# A minibinder for SdhE: the interface, edit by edit

The starting design is a helical minibinder of 94 residues, set against a mostly helical surface of its target, the FAD assembly factor SdhE from Cyanobacteriota. Every structure and binding effect described here is computed rather than measured.

Target sequence: MNPQLLRHLWTLVDRSQSSQVLALDDNGLVHWLLEQFMVQRPINQTETDQLSQYIRTKLPLIRDLVQGP

Starting design: SDAEKLFKKALEIAKNEGGYLLKLYKKALKELKSPEKIEKLFIDIYDEFKKSKDKSSKNFKKIFFKVMKKYGLGDVKKYENFYKFLLFIVRRVN

Folding the sequences together gives this model.
Amino acid sequence: MNPQLLRHLWTLVDRSQSSQVLALDDNGLVHWLLEQFMVQRPINQTETDQLSQYIRTKLPLIRDLVQGP
Amino acid sequence: SDAEKLFKKALEIAKNEGGYLLKLYKKALKELKSPEKIEKLFIDIYDEFKKSKDKSSKNFKKIFFKVMKKYGLGDVKKYENFYKFLLFIVRRVN
Repeated sequence: MNPQLLRHLWTLVDRSQSSQVLALDDNGLVHWLLEQFMVQRPINQTETDQLSQYIRTKLPLIRDLVQGP
Repeated sequence: SDAEKLFKKALEIAKNEGGYLLKLYKKALKELKSPEKIEKLFIDIYDEFKKSKDKSSKNFKKIFFKVMKKYGLGDVKKYENFYKFLLFIVRRVN
């Protein structure tokens, strides 16, 4: 996957409010992150599928990052 | 040393995530002000986590608190980016 897509994703996660992220189930959080991502950077269907799958595999990490220590 | 190899490998993985993990390292360096302290803490936390049967993020957080407190760095809110740096490495590598 394009490294700049990953940079944009993790920057988005870093700016996300924990209350918003933690309120969503797996499917909701994937969709919400994709929606927020596409506002800033439109992507084609192949990129969307790849990013969707990547986000899903990283949901535990994403939730842990927004909670902090 | 094994410690240095592990740390260098972790930083190399960080470059492949589009620079975000490198950004976290730079922030962690501002929090701890010592690359040597970052490496030492990384090794101690990672080694204890590797020995643990519980690979959950809750257990990682417990180990982080325990080791940071041992080093006199118990106010862990000051080290948020160092925590994120370690967590990202642990979850990315595994």

The binder's helix 5 supplies most of the interface. Its Leu87, Phe88 and Arg91 gather around target Leu61, while its Lys84 and Arg91 form salt bridges with target Asp14 and Asp64, respectively. Binder Glu80 and Tyr83 rest against the target's terminal loop, which ends at Pro69.

From helix 2, binder Tyr20 lies against target Trp10 and Asp14 and forms a hydrogen bond with the latter. From helix 4, binder Ser57 hydrogen-bonds to target Asp64, and binder Lys61 to the backbone of target Gly68. Each trial modifies the working design, meaning the best so far, and is compared with it.

## Trial 1: K61N+E80F+F88T

Introducing K61N+E80F+F88T is predicted to lower binding. Beforehand, binder Lys61 and Glu80 meet the target's terminal loop, and binder Phe88 lies against target Trp10 and Leu61. The variant cannot be placed reliably, so its contacts are unknown. A shorter reach at position 61 or the missing ring at 88 could matter, but no single edit can be blamed. None is kept.

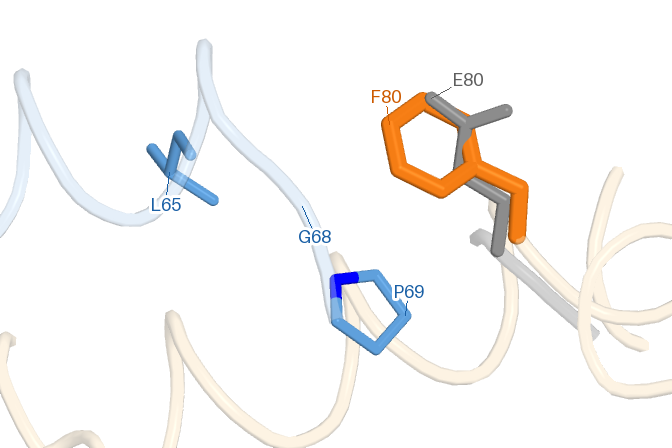
E80F beside target Leu65, Gly68 and Pro69, with the old side chain in gray, the new one in orange and target residues in blue. These views use one predicted model apiece and draw its polar contacts as dashes; a bond that most other predictions lack is treated as absent in the text.

## Trial 2: L87Y

The prediction for L87Y is affinity-reducing. Binder Leu87 sits in the middle of the helix 5 contact face, against target Leu61, Asp64 and Leu65. No dependable arrangement emerges with tyrosine, whose longer, rigid side chain may crowd a site that suits leucine. Leu87 stays.

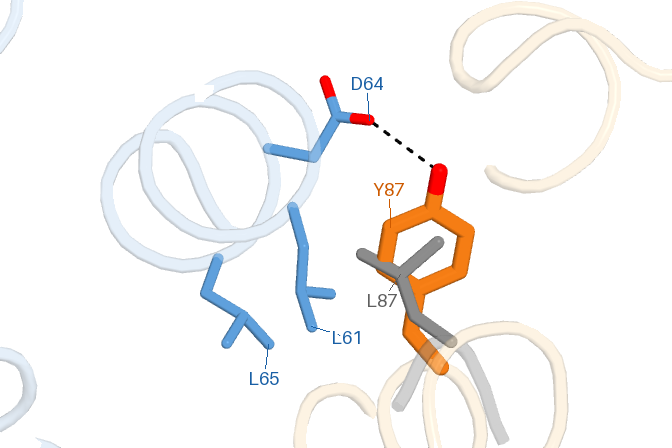
L87Y with target Leu61, Asp64 and Leu65.

## Trial 3: Y20R

Y20R yields a binder expected to grip the target less firmly than the working design. Binder Tyr20 covers target Trp10 and Asp14, whereas the arginine variant has no clear position on the target. Arginine could in principle pair with the aspartate, but its charge apparently cannot stand in for an aromatic ring. The edit is dropped.

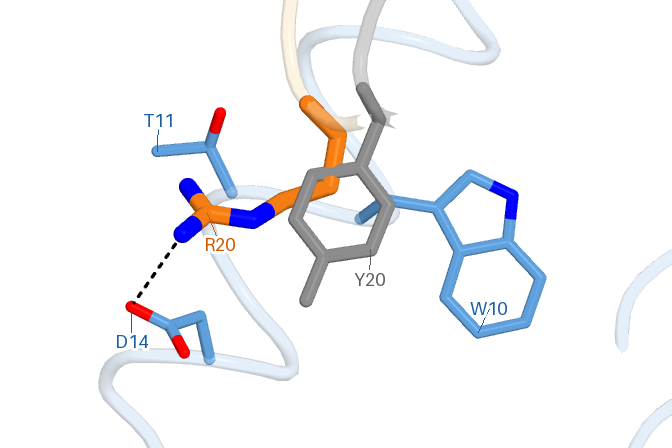
Y20R near target Trp10, Thr11 and Asp14.

## Trial 4: Y20N

With Y20N, the binder's modelled hold on the target is looser. Asparagine can form hydrogen bonds, as binder Tyr20 does with target Asp14, but it is shorter and offers little nonpolar surface to target Trp10. That lost surface is a plausible cause, although the new contacts are unresolved. The working design is unchanged.

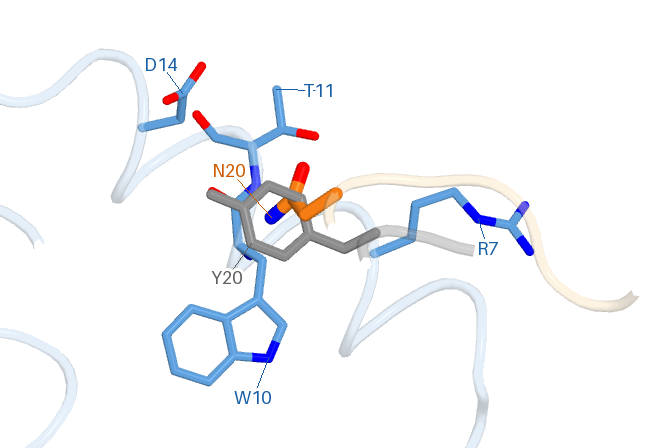
Y20N among target Arg7, Trp10, Thr11 and Asp14.

## Trial 5: Y83V

If Y83V is applied, predicted binding goes down. Binder Tyr83, on helix 5, rests against target Gly68 and Pro69, and aromatic rings often pair well with proline. Valine probably falls short of this loop, though the variant's placement is too uncertain to confirm it. Tyr83 is retained.

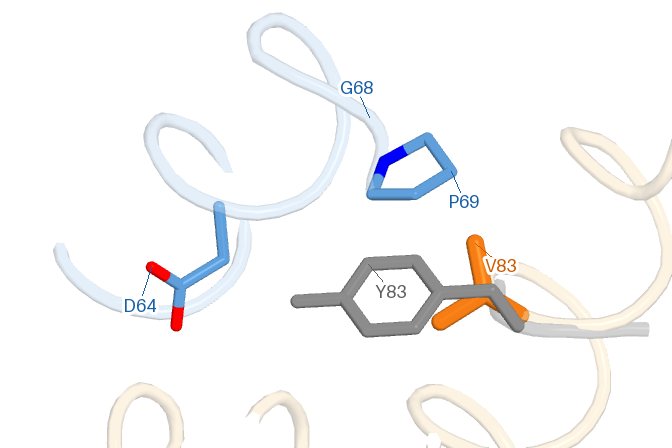
Y83V with target Asp64, Gly68 and Pro69.

## Trial 6: Y20A+S57F+R91K

Introducing Y20A+S57F+R91K is expected to weaken binding. The edits remove the binder's ring beside target Trp10 and alter both of its polar links to target Asp64, the hydrogen bond from Ser57 and the salt bridge from Arg91. Lysine keeps the charge but lacks arginine's broad, flat tip. No trustworthy complex results, and the effects cannot be separated. The set is discarded.

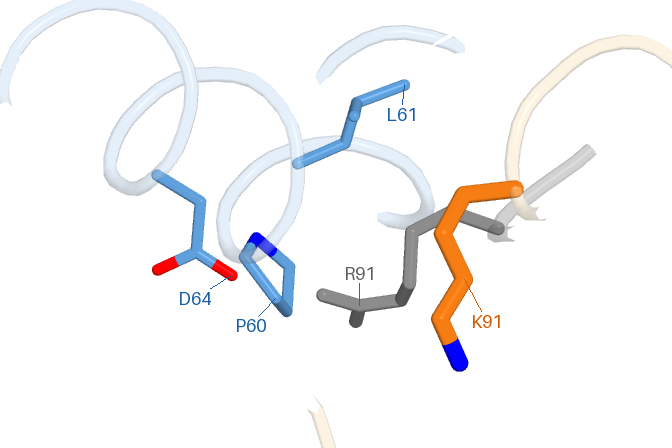
R91K near target Pro60, Leu61 and Asp64.

## Trial 7: Y20R+S57R+F65H

Y20R+S57R+F65H is computed to be affinity-reducing. Arginines replace the binder residues that hydrogen-bond to target Asp14 and Asp64, while binder Phe65, on helix 4, has no lasting target contact to lose. The charges look complementary, but the variant finds no definite seat. Y20R is unfavorable alone, so this says little about the other edits. None carries forward.

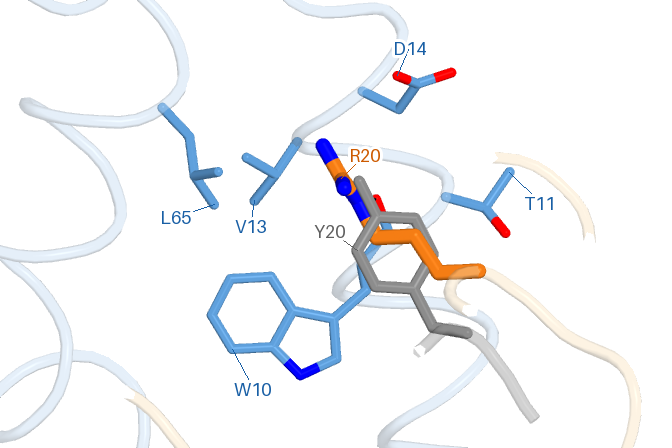
Y20R with target Trp10, Thr11, Val13, Asp14 and Leu65.

## Trial 8: Y20A

Y20A gives a binder predicted to hold the target less firmly than the working design. Alanine cuts binder Tyr20 back to a methyl group, presumably leaving target Trp10 and Asp14 less covered, though the new geometry is uncertain. Since alanine suits helices well, lost contact is a likelier cause than damage to helix 2. The edit is set aside.

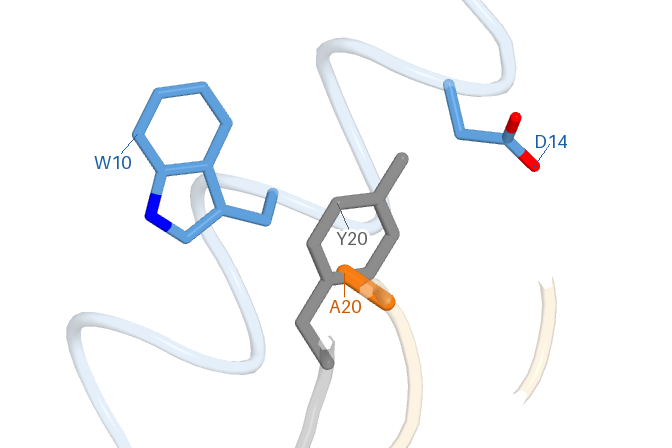
Y20A beside target Trp10 and Asp14.

## Trial 9: G18W

With G18W, the predicted hold is about the same, neither clearly tighter nor looser. Binder Gly18 lies in a loop and only grazes target Arg7, while tryptophan reaches target Pro3. This contact at the rim may be too exposed to add much, or its benefit may be offset by the loss of glycine's flexibility. The working design keeps glycine.

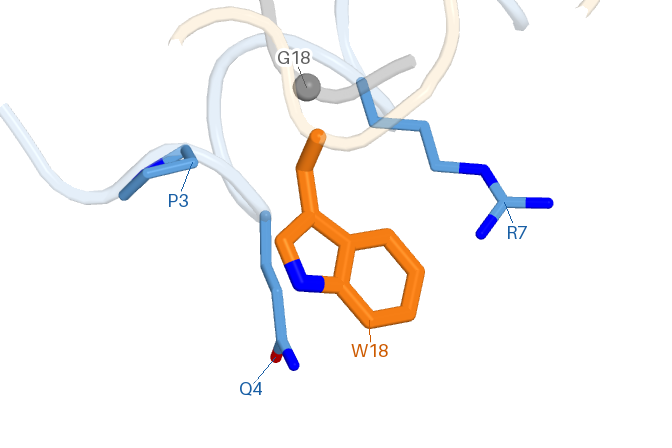
G18W near target Pro3, Gln4 and Arg7.

## Trial 10: E80M+Y83L+L87Y

If E80M+Y83L+L87Y is applied, binding is expected to fall. The original helix 5 residues span the target from Leu61 to Pro69, and where their replacements sit cannot be established. L87Y is unfavorable by itself, and removing the binder's Tyr83 ring may add to the cost. The part played by E80M is unknown, and the set is dropped.

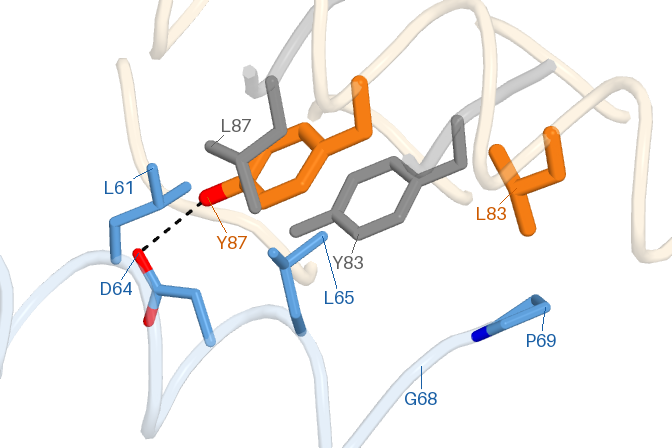
L87Y and Y83L with target Leu61, Asp64, Leu65, Gly68 and Pro69.

## Trial 11: Y20I

Introducing Y20I lowers computed binding. Isoleucine is hydrophobic, but its branched shape lacks the flat face that binder Tyr20 offers to target Trp10 and Asp14. The variant has no well-defined bound arrangement, and the result suggests that nonpolar character alone is insufficient here. The edit is not kept.

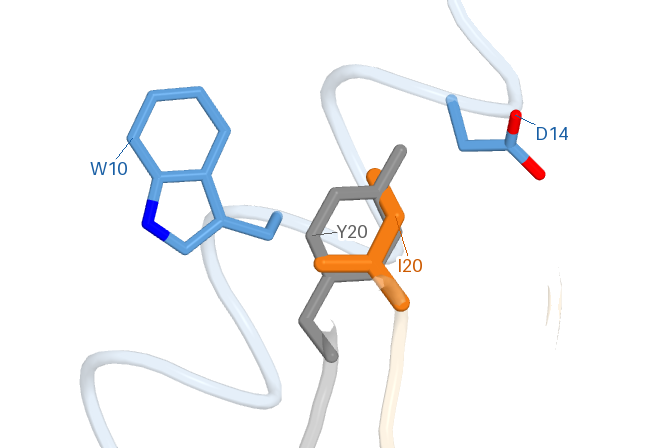
Y20I next to target Trp10 and Asp14.

## Trial 12: L87K

L87K is classed as affinity-reducing in the prediction. Binder Leu87 touches target Asp64, with which lysine might pair, but it also meets target Leu61 and Leu65. Burying a charge beside those leucines would probably cost more than a salt bridge returns, though the lysine's position is unresolved. Leu87 remains.

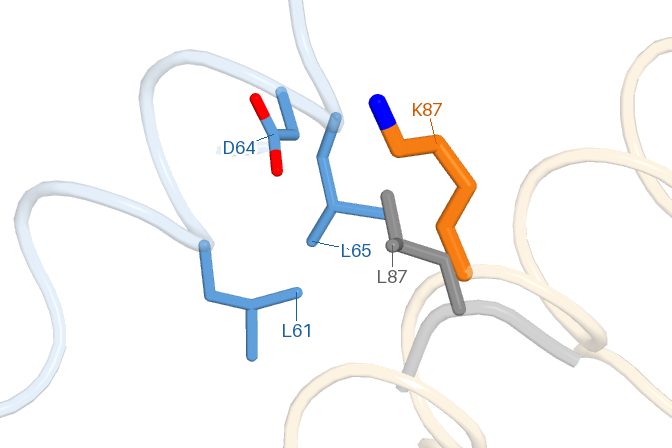
L87K among target Leu61, Asp64 and Leu65.

## Trial 13: S57N

S57N produces a binder whose modelled grip is less firm than the working design's. Binder Ser57 hydrogen-bonds to target Asp64 from helix 4. Asparagine could donate a similar bond, yet the variant cannot be located on the target with confidence. Its amide may fit this spot poorly, but the contacts do not settle the cause. The edit is discarded.

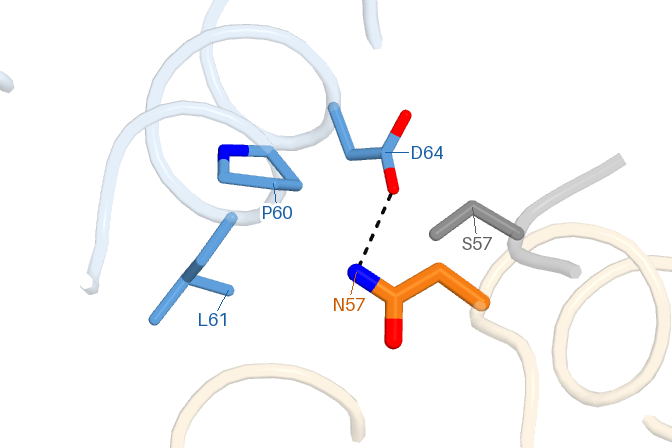
S57N near target Pro60, Leu61 and Asp64.

## Trial 14: K84I

After K84I, the computed hold on the target is looser. Binder Lys84 does double duty on helix 5, pairing its charge with target Asp14 and lying against target Leu65. Isoleucine might preserve the nonpolar contact but cannot form the salt bridge. That loss is a likely explanation, although there is no reliable structure to check it against. Lys84 stays.

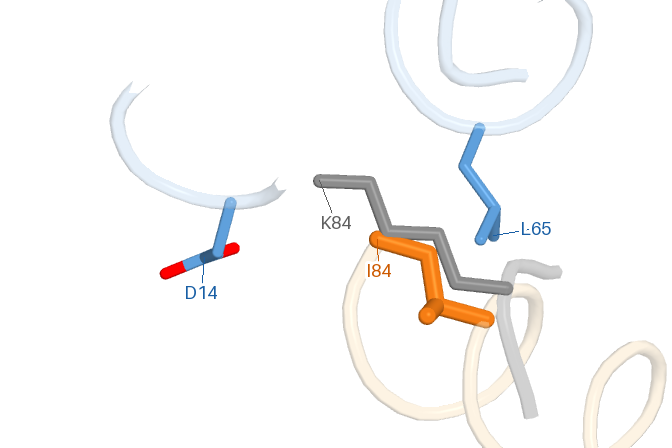
K84I with target Asp14 and Leu65.

## Trial 15: S57I

If S57I is applied, predicted binding goes up. Binder Ile57 gives up serine's hydrogen bond to target Asp64 and rests against that residue instead. Further along helix 4, binder Phe64 gains a contact with target Pro69.

An exposed hydrogen bond competes with water and can be worth little, so a compact nonpolar side chain may seat the helix better. S57I joins the working design.

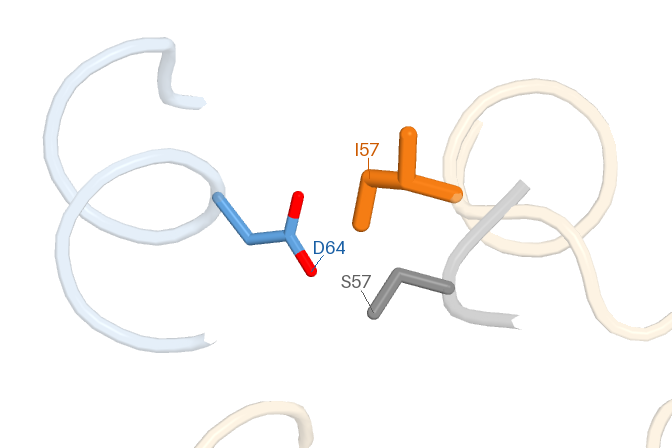
S57I beside target Asp64.

## Trial 16: Y20L

Introducing Y20L is predicted to lower binding sharply relative to the working design, which now carries Ile57. The contacts of binder Tyr20 with target Trp10 and Asp14 give way to a complex with no settled geometry. As with isoleucine at position 20, an aliphatic side chain seems a poor substitute for the ring. The edit is dropped.

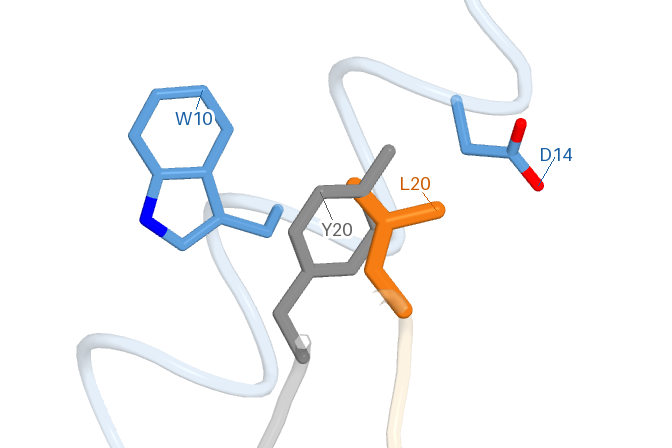
Y20L with target Trp10 and Asp14.

## Trial 17: G18K+Y20F+F65R

The prediction for G18K+Y20F+F65R is affinity-enhancing. Binder Phe20 loses tyrosine's hydrogen bond to target Asp14 but still lies against it and Trp10, and now meets target Thr11 too. Binder Lys18 and Arg65 brush target Arg7 and Pro69, respectively, where their predecessors in the working design make no consistent contact. Binder Phe88 also picks up target Leu65.

Alongside the other replacements at position 20, this suggests that the ring matters more than the hydroxyl. No edit is tested alone, however, so the gain belongs to the set, and all of it carries forward.

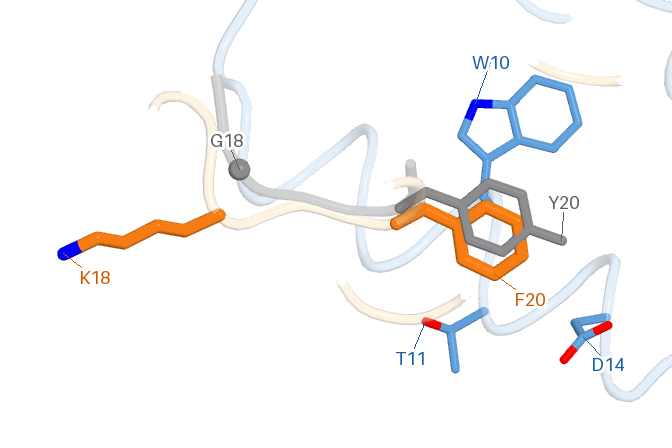
Y20F and G18K with target Trp10, Thr11 and Asp14.

## Trial 18: R92E

R92E yields a binder predicted to grip the target far more firmly than the working design. Binder Arg92, near the end of helix 5, has no stable partner on the target. Glu92 forms a salt bridge with target Lys58 and settles against both Lys58 and Leu61.

The charge reversal plausibly turns repulsion into attraction while extending the contact face of the helix. Binder Phe88 loses its contact with target Leu65, apparently a small price. R92E is kept.

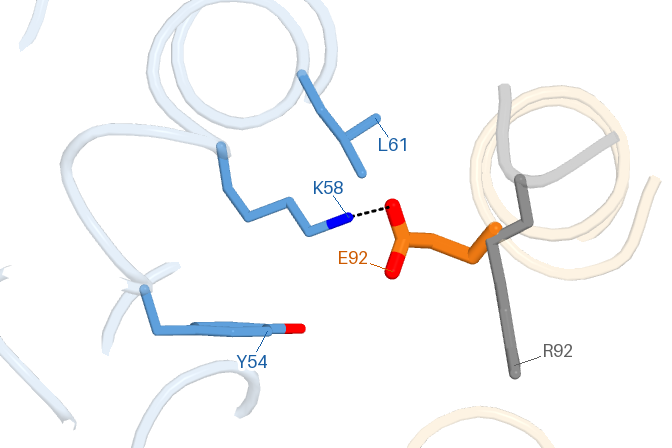
R92E near target Tyr54, Lys58 and Leu61.

## The final design: G18K+Y20F+S57I+F65R+R92E

The best design overall is: SDAEKLFKKALEIAKNEKGFLLKLYKKALKELKSPEKIEKLFIDIYDEFKKSKDKSIKNFKKIFRKVMKKYGLGDVKKYENFYKFLLFIVREVN

It is predicted to bind far better than the starting design, and its interface is modelled with confidence. In this complex, binder Lys18 makes a backbone hydrogen bond to target Arg7, and binder Lys27 joins Lys84 in pairing with target Asp14. Binder Phe64, Val76 and Tyr83 gather around target Pro69, while binder Lys61 keeps its hydrogen bond to the backbone of target Gly68.

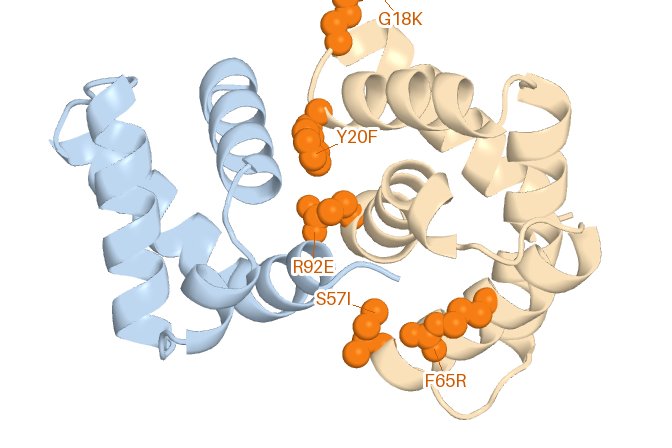
The whole final complex, with the target in pale blue, the binder in pale orange and side chains that differ from the start as orange spheres.

## What this target wants from a binder

The predictions favor a nonpolar center, with binder Leu87 against target Leu61 and Leu65, flanked by aromatic rings. Binder position 20 suits phenylalanine or tyrosine beside target Trp10, and binder Tyr83 suits the target's terminal loop. Binder Phe88 spans target Trp10 and Leu61, though it is never edited alone. At binder position 57, isoleucine is preferred to serine or asparagine, even beside acidic target Asp64.

Around that center, the predictions favor matched charges: binder Lys84 for target Asp14, binder Arg91 for target Asp64, and binder Glu92 for target Lys58. Single edits support the choices at 84 and 92, while the case for Arg91 rests mainly on its modelled contacts.

They disfavor giving the binder a non-aromatic residue at 20, tyrosine or lysine at 87, valine at 83, isoleucine at 84 or arginine at 92. Extra bulk at the rim, as with tryptophan at binder position 18, brings no clear predicted benefit.